Interviewer: The target is a PqqD family protein from a Rhodospirillaceae bacterium: MQHGRLLRNFAQKNQRFIVSEKKTYSRNPAVTETDIDDELFLVEPESEEVFYMDTVSAGLWRLLEEPASFQDIISVYSAAFPDSDSKQIENDLRKALDDLLERGLALE

The starting binder is a nanobody, numbered sequentially along its chain: EVQLQASGGGLVQAGGSLRLSCAASRSISSIRLMGWYRQAPGKQRELVASISPRGRTLYPDSVKGRFAISRDNAENTVYLQMNSLKPEDTAVYYCNTQEGYLESFWGQGTQVTVSS

Predicted starting complex, target first:
């Protein structure tokens, strides 16, 4: 059960996902997307599981239309939300990107 | 940890209807995506229906127009209304949720068998 909830944020989760400042990340091209009235759904083709993208994750997904580094992503979000806590932005983005990578929705 | 209990399956004649229920162990108003999937013997699990927090629904063509997903936040329950059932709808039906950033939880399945 070490992997129960497999994707949960217990102490060992962060060690399985390596977001590097120098790496670029991109969309998995096999993933299909459906945008219904500003709500974004992604379908992972191997499992056929559907993922709903909240505002942060949807923005991240859109940024990954072209390969981007984590620093590039932080810079775009910080510029878009200048009144928000920059540390909170970085934490939210790191979690969102790690989840995309774990689910195979994004690639490094 | 969210626990999900699916129920309402059973044996029904082709053309009939069933309503599945998926009760959550905590408030579903904080859960982002709710969905139903099914798996027939020897086949991969496939999407049947999903519903977003704002009530937007997604269906594959195979069930569109026959199945309807809905949620009742007061009862912490998601429903799947299945009409005009066909033998091809025979499968174990599972509900699932998405919580946090893409974390998925799955309930135990409920068997639906449609006889010709």
């Amino acid at each position: 059960m070490q992997h129960g909830r497999l994707l949960r944020n217990f102490a060992q989760k962060n060690q399985r996902f390596i977001v590097s400042e120098k790496k670029t990340y991109s969309r998995n091209p096999a993933v299909t997307e459906t945008d219904i009235d500003d709500e974004l759904f992604l379908v992972e083709p191997e499992s056929e599981e559907v993922f709903y993208m909240d505002t942060v994750s949807a923005g991240l997904w859109r940024l990954l239309e072209e390969p981007a580094s984590f620093q590039d992503i932080i810079s775009v979000y910080s510029a878009a939300f200048p009144d928000s806590d920059s540390k909170q932005i970085e934490n939210d983005l790191r979690k969102a990107l790690d989840d995309l990578l774990e689910r195979g929705l994004a690639l490094e | 940890e969210v626990q999900l209990q699916a129920s309402g399956g059973g044996l029904v004649q082709a053309g009939g209807s069933l309503r599945l229920s998926c009760a959550a162990s905590r408030s579903i108003s904080s859960i982002r995506l709710m969905g139903w999937y099914r798996q027939a013997p020897g086949k991969q699990r496939e999407l049947v229906a999903s519903i977003s927090p704002r009530g937007r629904t997604l269906y594959p063509d195979s069930v569109k127009g026959r199945f309807a997903i809905s949620r009742d936040n007061a009862e912490n329950t998601v429903y799947l209304q299945m009409n005009s059932l066909k033998p091809e709808d025979t499968a174990v039906y599972y509900c699932n949720t998405q919580e946090g950033y893409l974390e998925s939880f799955w309930g135990q399945g409920t068997q639906v068998t449609v006889s010709s």

Where is the site?

Designer: It spans target strand residues T34, I36, E39, F41, V43 and E48 to M53, helix residues K95, D99, L100 and R103, and loop residues D37, E46, S47, D54 and L105. Every structure and binding outcome here is computed, not measured.

Interviewer: How does S104N, in the binder's CDR3, look for binding?

Designer: Unremarkable, with predicted binding about unchanged. Asparagine offers a longer polar side chain, but neither design has a reliable placement on the target. The start remains the running best.

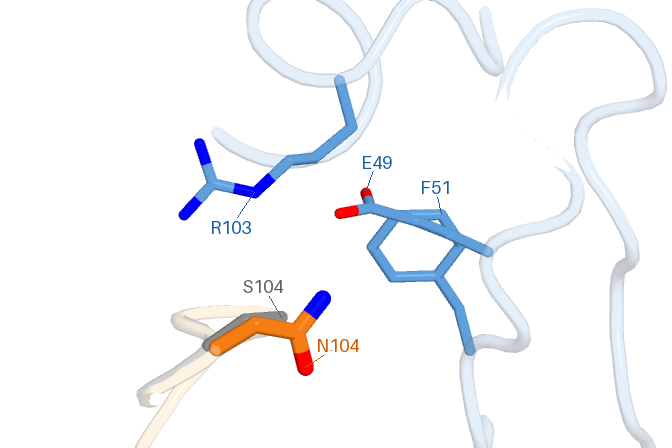
S104N near target E49, F51 and R103, with the old side chain gray, the new one orange and target residues blue. Dashes in these pictures mark polar contacts in a single prediction; the text counts only contacts that most of the models share.

Interviewer: Categorise L102Q, also in CDR3: does it enhance or reduce predicted affinity, or neither?

Designer: Roughly affinity-neutral, as modelled. A hydrophobic side chain turns polar, yet the binder's position stays uncertain. Leucine remains.

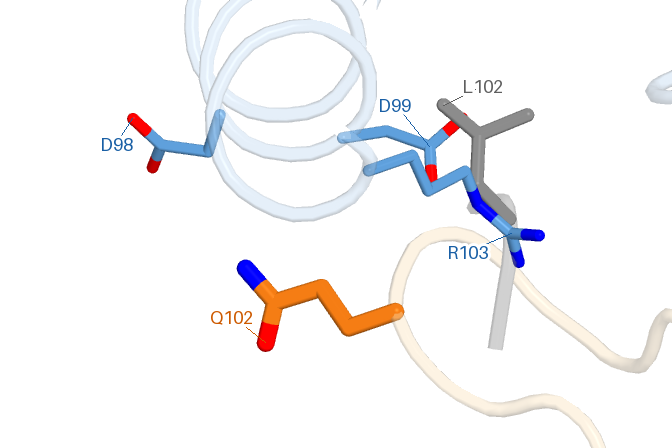
L102Q near target D98, D99 and R103, with the old binder laid onto the new pose.

Interviewer: Can you tell me how binding shifts, if at all, with Q98G in CDR3?

Designer: It is predicted to shift downward. Glycine removes the side chain and may loosen the loop, though there are no dependable contacts to confirm that.

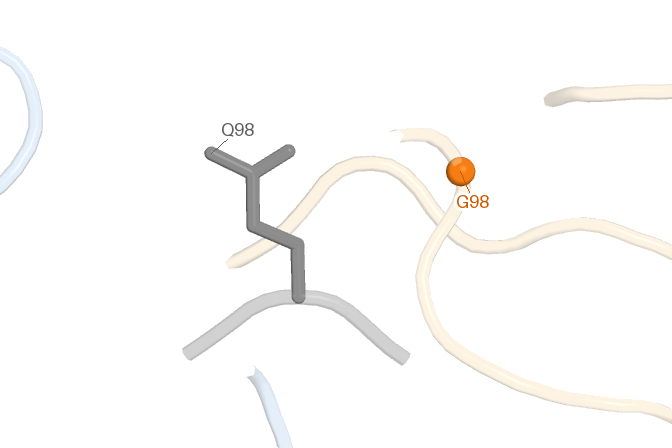
Q98G, with the old binder laid onto the new pose and no target residue close enough to draw.

Interviewer: How does Q98E look?

Designer: Poor; predicted binding deteriorates. Glutamate keeps the shape but trades a hydrogen-bond donor for a negative charge. Both replacements remove the amide, which may matter, although neither docks convincingly. Q98 stays.

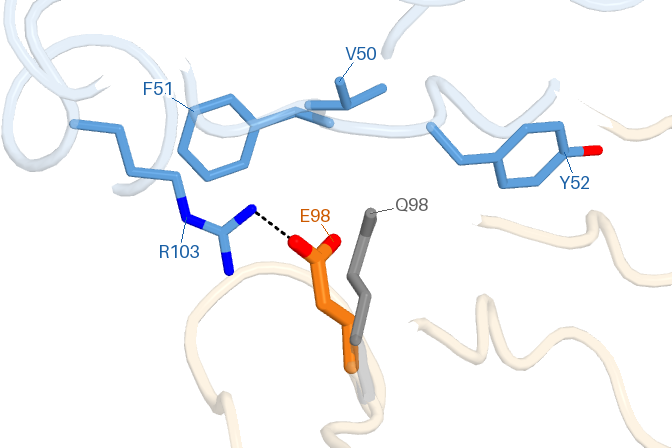
Q98E near target V50, F51, Y52 and R103.

Interviewer: How would you categorise S104T?

Designer: Affinity-enhancing, in the prediction. A credible pose emerges, with threonine hydrogen bonding to target E49 and resting against F51. Its extra methyl may help settle this particular design, which becomes the running best.

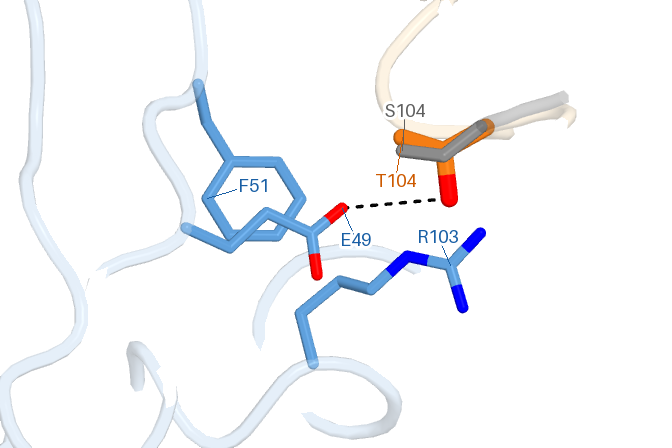
S104T beside target E49, F51 and R103.

Interviewer: Does binding shift with L102I?

Designer: Downward, by computation. Leucine now nestles among target F51, M53, D99, L100 and R103, and its backbone hydrogen bonds to R103. With isoleucine the pose becomes uncertain. Branching nearer the backbone probably fits this hollow less well, so leucine stays.

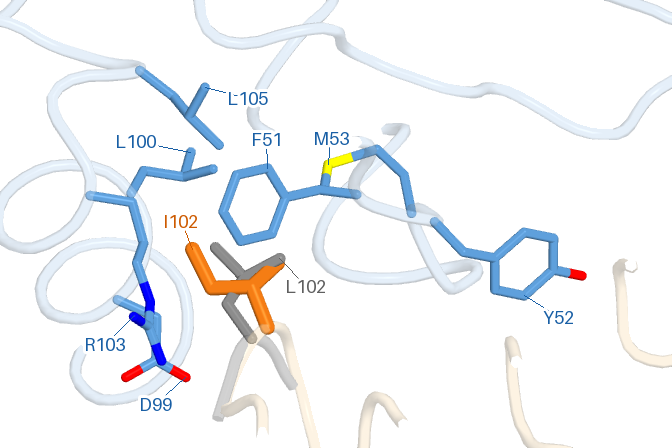
L102I among target F51, Y52, M53, D99, L100, R103 and L105.

Interviewer: What is the outlook for E99N in CDR3?

Designer: Promising: predicted binding improves. Neither residue touches the target consistently. Elsewhere, binder R56 gains contact with target F41, while binder R32 loses its salt bridge to D54, and Q98 and Y101 lose contact with target Y52 and A96. That hardly explains the gain, though shedding negative charge may suit this acidic site. N99 joins the running best.

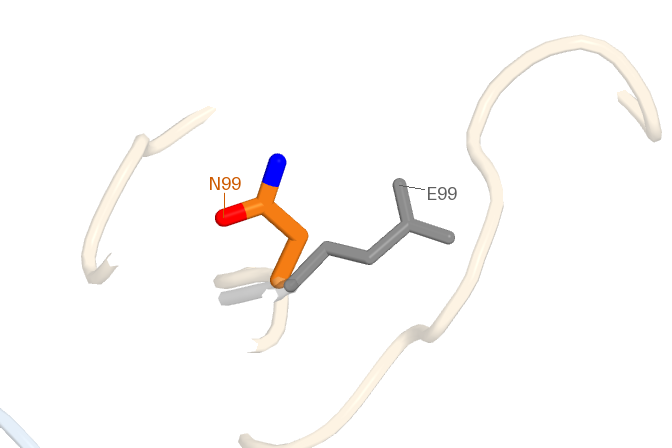
E99N, with no target residue close enough to draw.

Interviewer: Categorise P53V, in CDR2.

Designer: Strongly affinity-reducing, as predicted. Proline lies against target Y52, and valine leaves no trustworthy pose. The proline ring probably both shapes the loop and suits the aromatic surface. It stays.

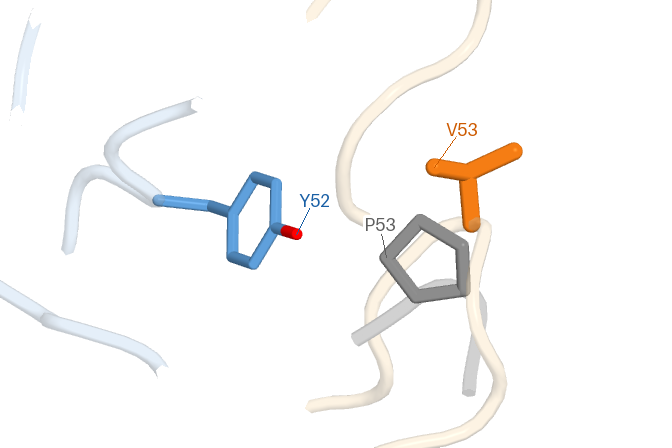
P53V beside target Y52.

Interviewer: How does binding shift with L33V in CDR1, together with S50D, P53T and L58F in CDR2?

Designer: Sharply downward in the prediction. In the running best, L33 sits against target F41, V50, F51 and Y52, S50 grazes V50, P53 meets Y52, and L58 covers F41 and V50. The variant has no clear placement. Resizing side chains and adding charge over this hydrophobic patch may spoil the fit, but no single change can be blamed. None is kept.

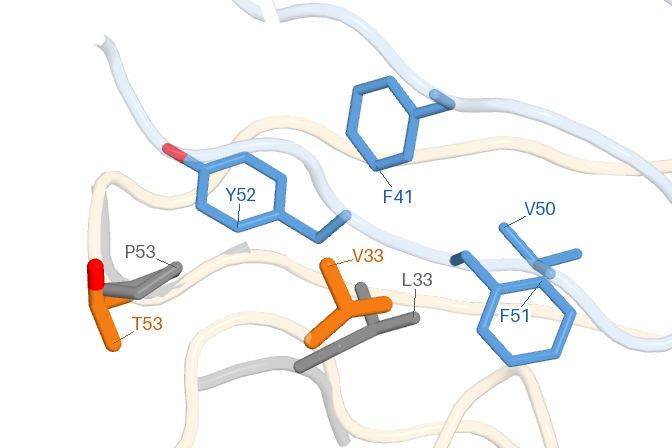
L33V and P53T near target F41, V50, F51 and Y52, with the variant laid onto the earlier pose.

Interviewer: How does R56S in CDR2 look?

Designer: Promising, with stronger binding expected. Arginine reaches across target I36, D37, E39 and F41, forming salt bridges with both acids. Serine keeps only a hydrogen bond to E39 and contact with F41. Exposed salt bridges can be worth little, and a smaller residue may let the loop sit more comfortably. This is the new running best.

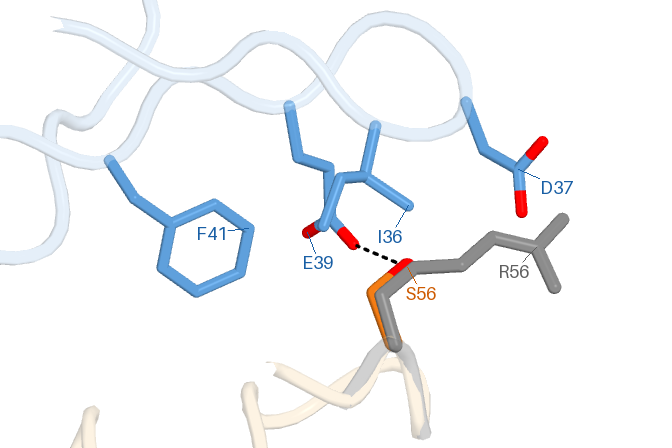
R56S near target I36, D37, E39 and F41.

Interviewer: Which category does the reversal T104S fall into?

Designer: Affinity-enhancing, as computed. Serine keeps the hydrogen bond to target E49 but gives up threonine's packing against it. Binder L33 also loses contact with target F51, and L47 its backbone hydrogen bond to E48. These losses don't explain the gain. The preference here seems to depend on the rest of the binder, and serine is carried forward.

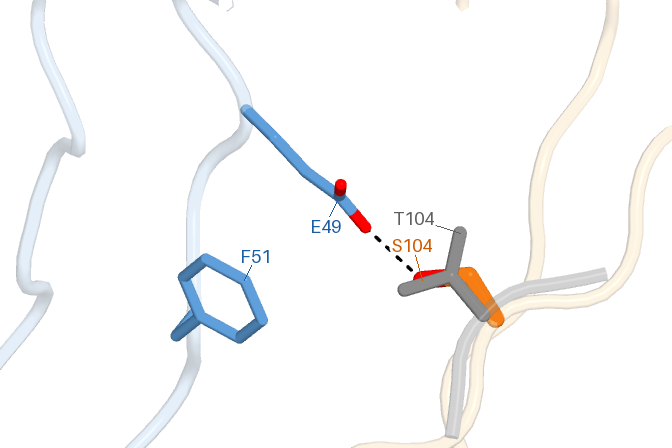
T104S beside target E49 and F51.

Interviewer: Is there any shift with E103P in CDR3?

Designer: A large predicted drop. The glutamate only brushes target R103, yet with proline the docking becomes unreliable. Proline restricts the backbone and removes its amide hydrogen, perhaps distorting the loop next to binder L102. E103 stays.

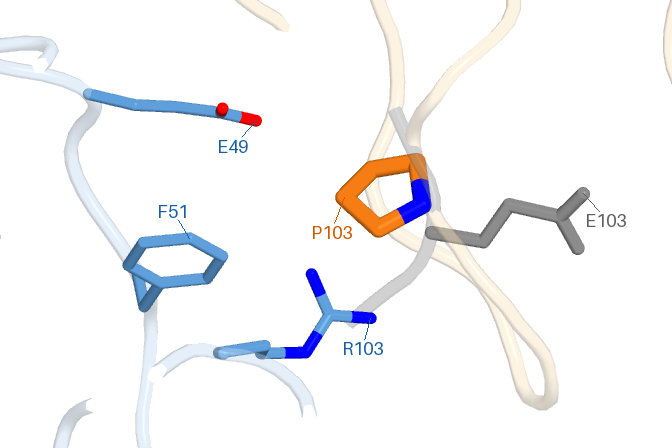
E103P near target E49, F51 and R103.

Interviewer: How does R32N in CDR1 look?

Designer: Poor; modelled binding weakens. In the current running best, arginine again forms a salt bridge with target D54. Asparagine makes no lasting contact, presumably lacking both reach and charge. R32 is retained.

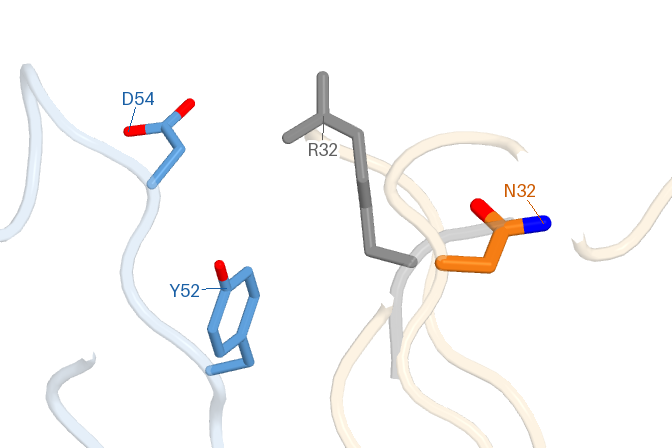
R32N near target Y52 and D54.

Interviewer: Categorise S52R, in CDR2.

Designer: Strongly affinity-reducing, by prediction. Serine hydrogen bonds to target E39 while tucked against F41 and Y52. Arginine makes a salt bridge with E39, but loses both aromatic contacts, and the pose moves. Binder Y37, Q39 and L47 find new contacts with target V50, E48 and I36, respectively. However, binder L33 leaves V50, and Y37 loses its packing against E49 and its hydrogen bond to the V50 backbone. Arginine is probably too bulky, so serine stays.

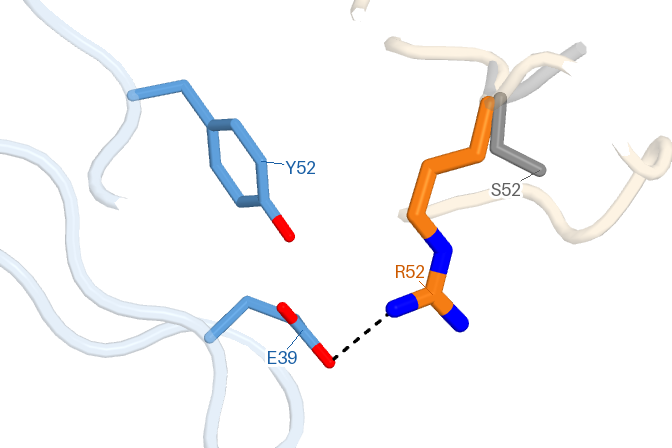
S52R near target E39 and Y52, with the old binder laid onto the new pose.

Interviewer: What shift comes with S56G and T57S in CDR2, plus G100S and S104N in CDR3?

Designer: An upward one in predicted binding. Glycine gives up the hydrogen bond to target E39 and only skims I36, E39 and F41. Position 57 still grazes target I36, the backbone at 100 still bonds to K95, and 104 still bonds to E49. Binder L33 regains target F51, L47 regains its bond to E48, and S50 settles against V50. The interface may seat better overall, though no one change can take credit. All four enter the running best.

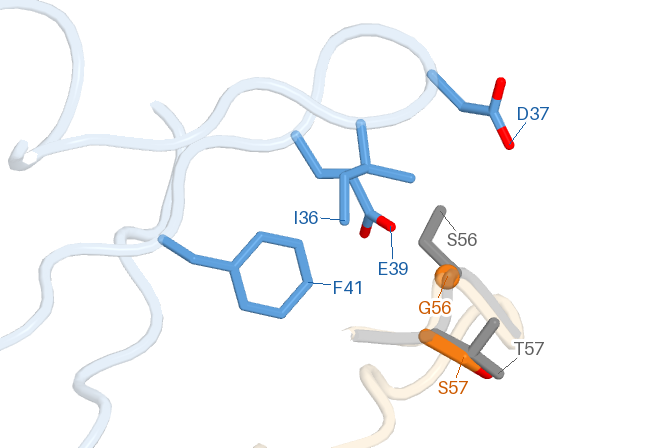
S56G and T57S near target I36, D37, E39 and F41.

Interviewer: How do S52N, G56S, S100K and L102Q look together?

Designer: Very poor; predicted binding falls steeply. The pose is no longer dependable. The changes replace the snug binder S52, enlarge G56, put a positive charge near target K95, and make polar the leucine lying against target F51, M53, D99 and R103. Several could plausibly hurt, and all are dropped.

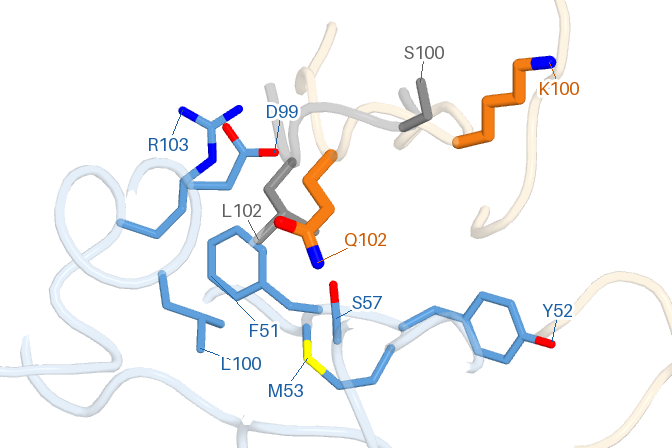
L102Q and S100K near target F51, Y52, M53, D99, L100 and R103.

Interviewer: Categorise L33I with R54T in CDR2 and S100F and Y101W in CDR3.

Designer: Strongly affinity-reducing in the model. Isoleucine keeps target F41, V50 and Y52 but misses F51. Threonine hydrogen bonds to target E39, where arginine had a salt bridge, packing and a bond to the D37 backbone. Positions 100 and 101 both lose target K95: phenylalanine merely grazes D99, and tryptophan's backbone bonds to R103. Binder Y37 gains a bond to the target E48 backbone and E103 leans on R103, while binder R32 leaves Y52. The losses seem to outweigh the gains, without singling out one change. The running best stands.

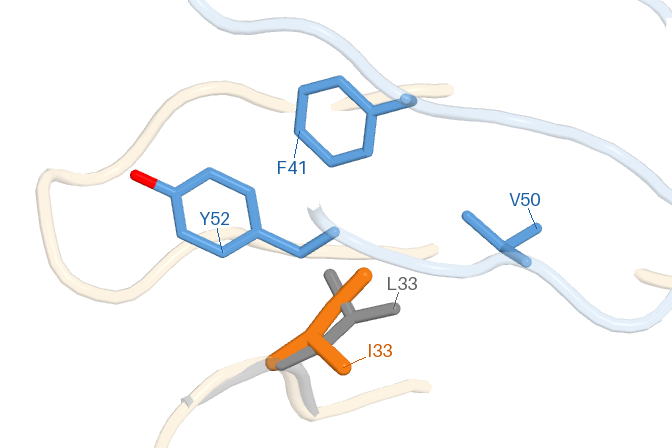
L33I near target F41, V50 and Y52, with the old binder laid onto the new pose.

Interviewer: How does binding shift with R32G, L33Y, L58Y and L102T?

Designer: Far downward, as computed. Binder R32 rests on target Y52, L33 on the patch around F51, L58 on I36 and V50, and L102 between strand and helix. The variant cannot be placed with confidence. Tyrosines may crowd the surface while glycine and threonine leave gaps, but their effects can't be separated. None is kept.

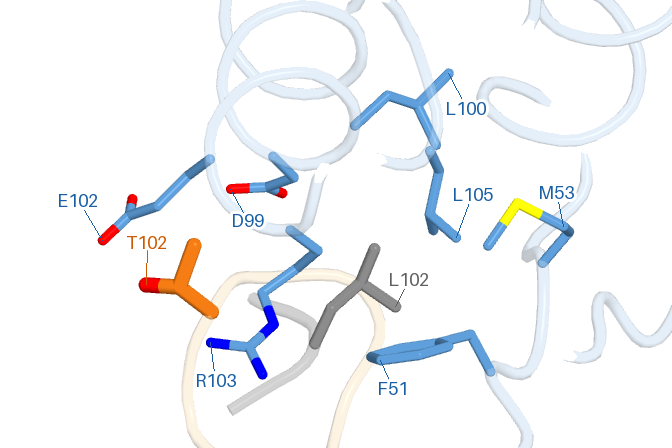
L102T near target F51, M53, D99, L100 and R103, with the variant laid onto the earlier pose.

Interviewer: And how does N104S look?

Designer: Unremarkable, with predicted binding about the same. Both residues hydrogen bond to target E49, so either seems adequate in this setting. Asparagine stays.

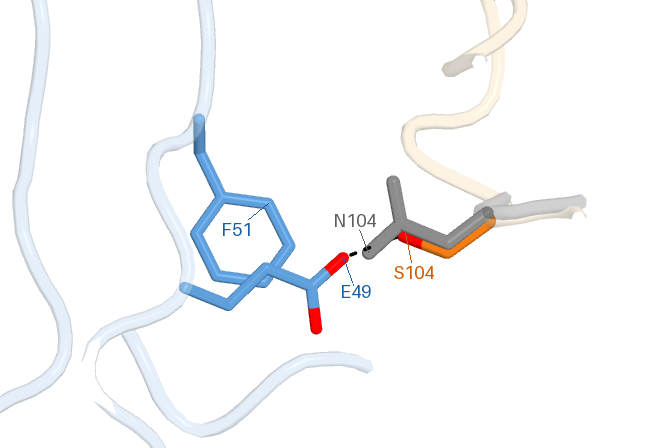
N104S beside target E49 and F51.

Interviewer: Which design comes out best overall?

Designer: The one carrying R56G, T57S, E99N, G100S and S104N. It has a confidently modelled interface and is predicted to bind far better than the start.

Its sequence is: EVQLQASGGGLVQAGGSLRLSCAASRSISSIRLMGWYRQAPGKQRELVASISPRGGSLYPDSVKGRFAISRDNAENTVYLQMNSLKPEDTAVYYCNTQNSYLENFWGQGTQVTVSS

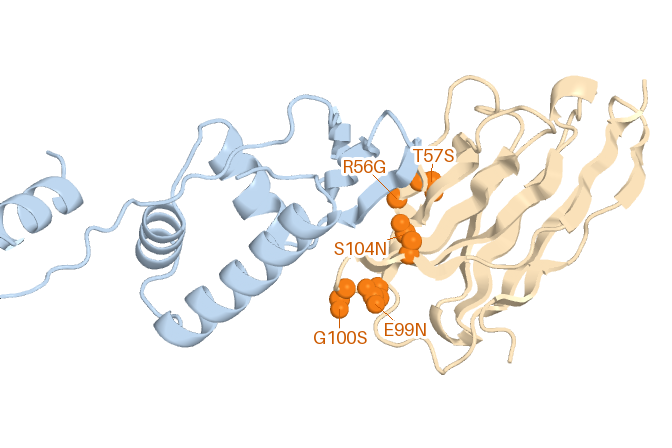
The final complex, with the target pale blue, the binder pale orange and side chains that differ from the start as orange spheres.

Interviewer: What does this target want from a binder?

Designer: The predictions favor closely fitted hydrophobic side chains over target I36, F41 and V50 to M53: leucines at binder 33, 58 and 102, and proline at 53. Around them, they favor small residues at 52 and 56, glutamine at 98 bonding to the target V50 and Y52 backbone, and arginines at 32 and 54, which in the final model meet target Y52 and E39. Position 104 suits a compact hydrogen-bond donor for target E49, while 100 and 101 hold K95. Framework residues Y37, R45, L47 and W106 support the target's E48 to V50 stretch.

The predictions disfavor bulk at 52, proline at 103, glycine or glutamate at 98, and even the similar-looking replacements of isoleucine at 102 and valine at 53. Neutral asparagine is preferred to glutamate at 99, yet positive charge alone is not enough: arginine forms salt bridges from both 52 and 56, and serine is predicted to bind better at each.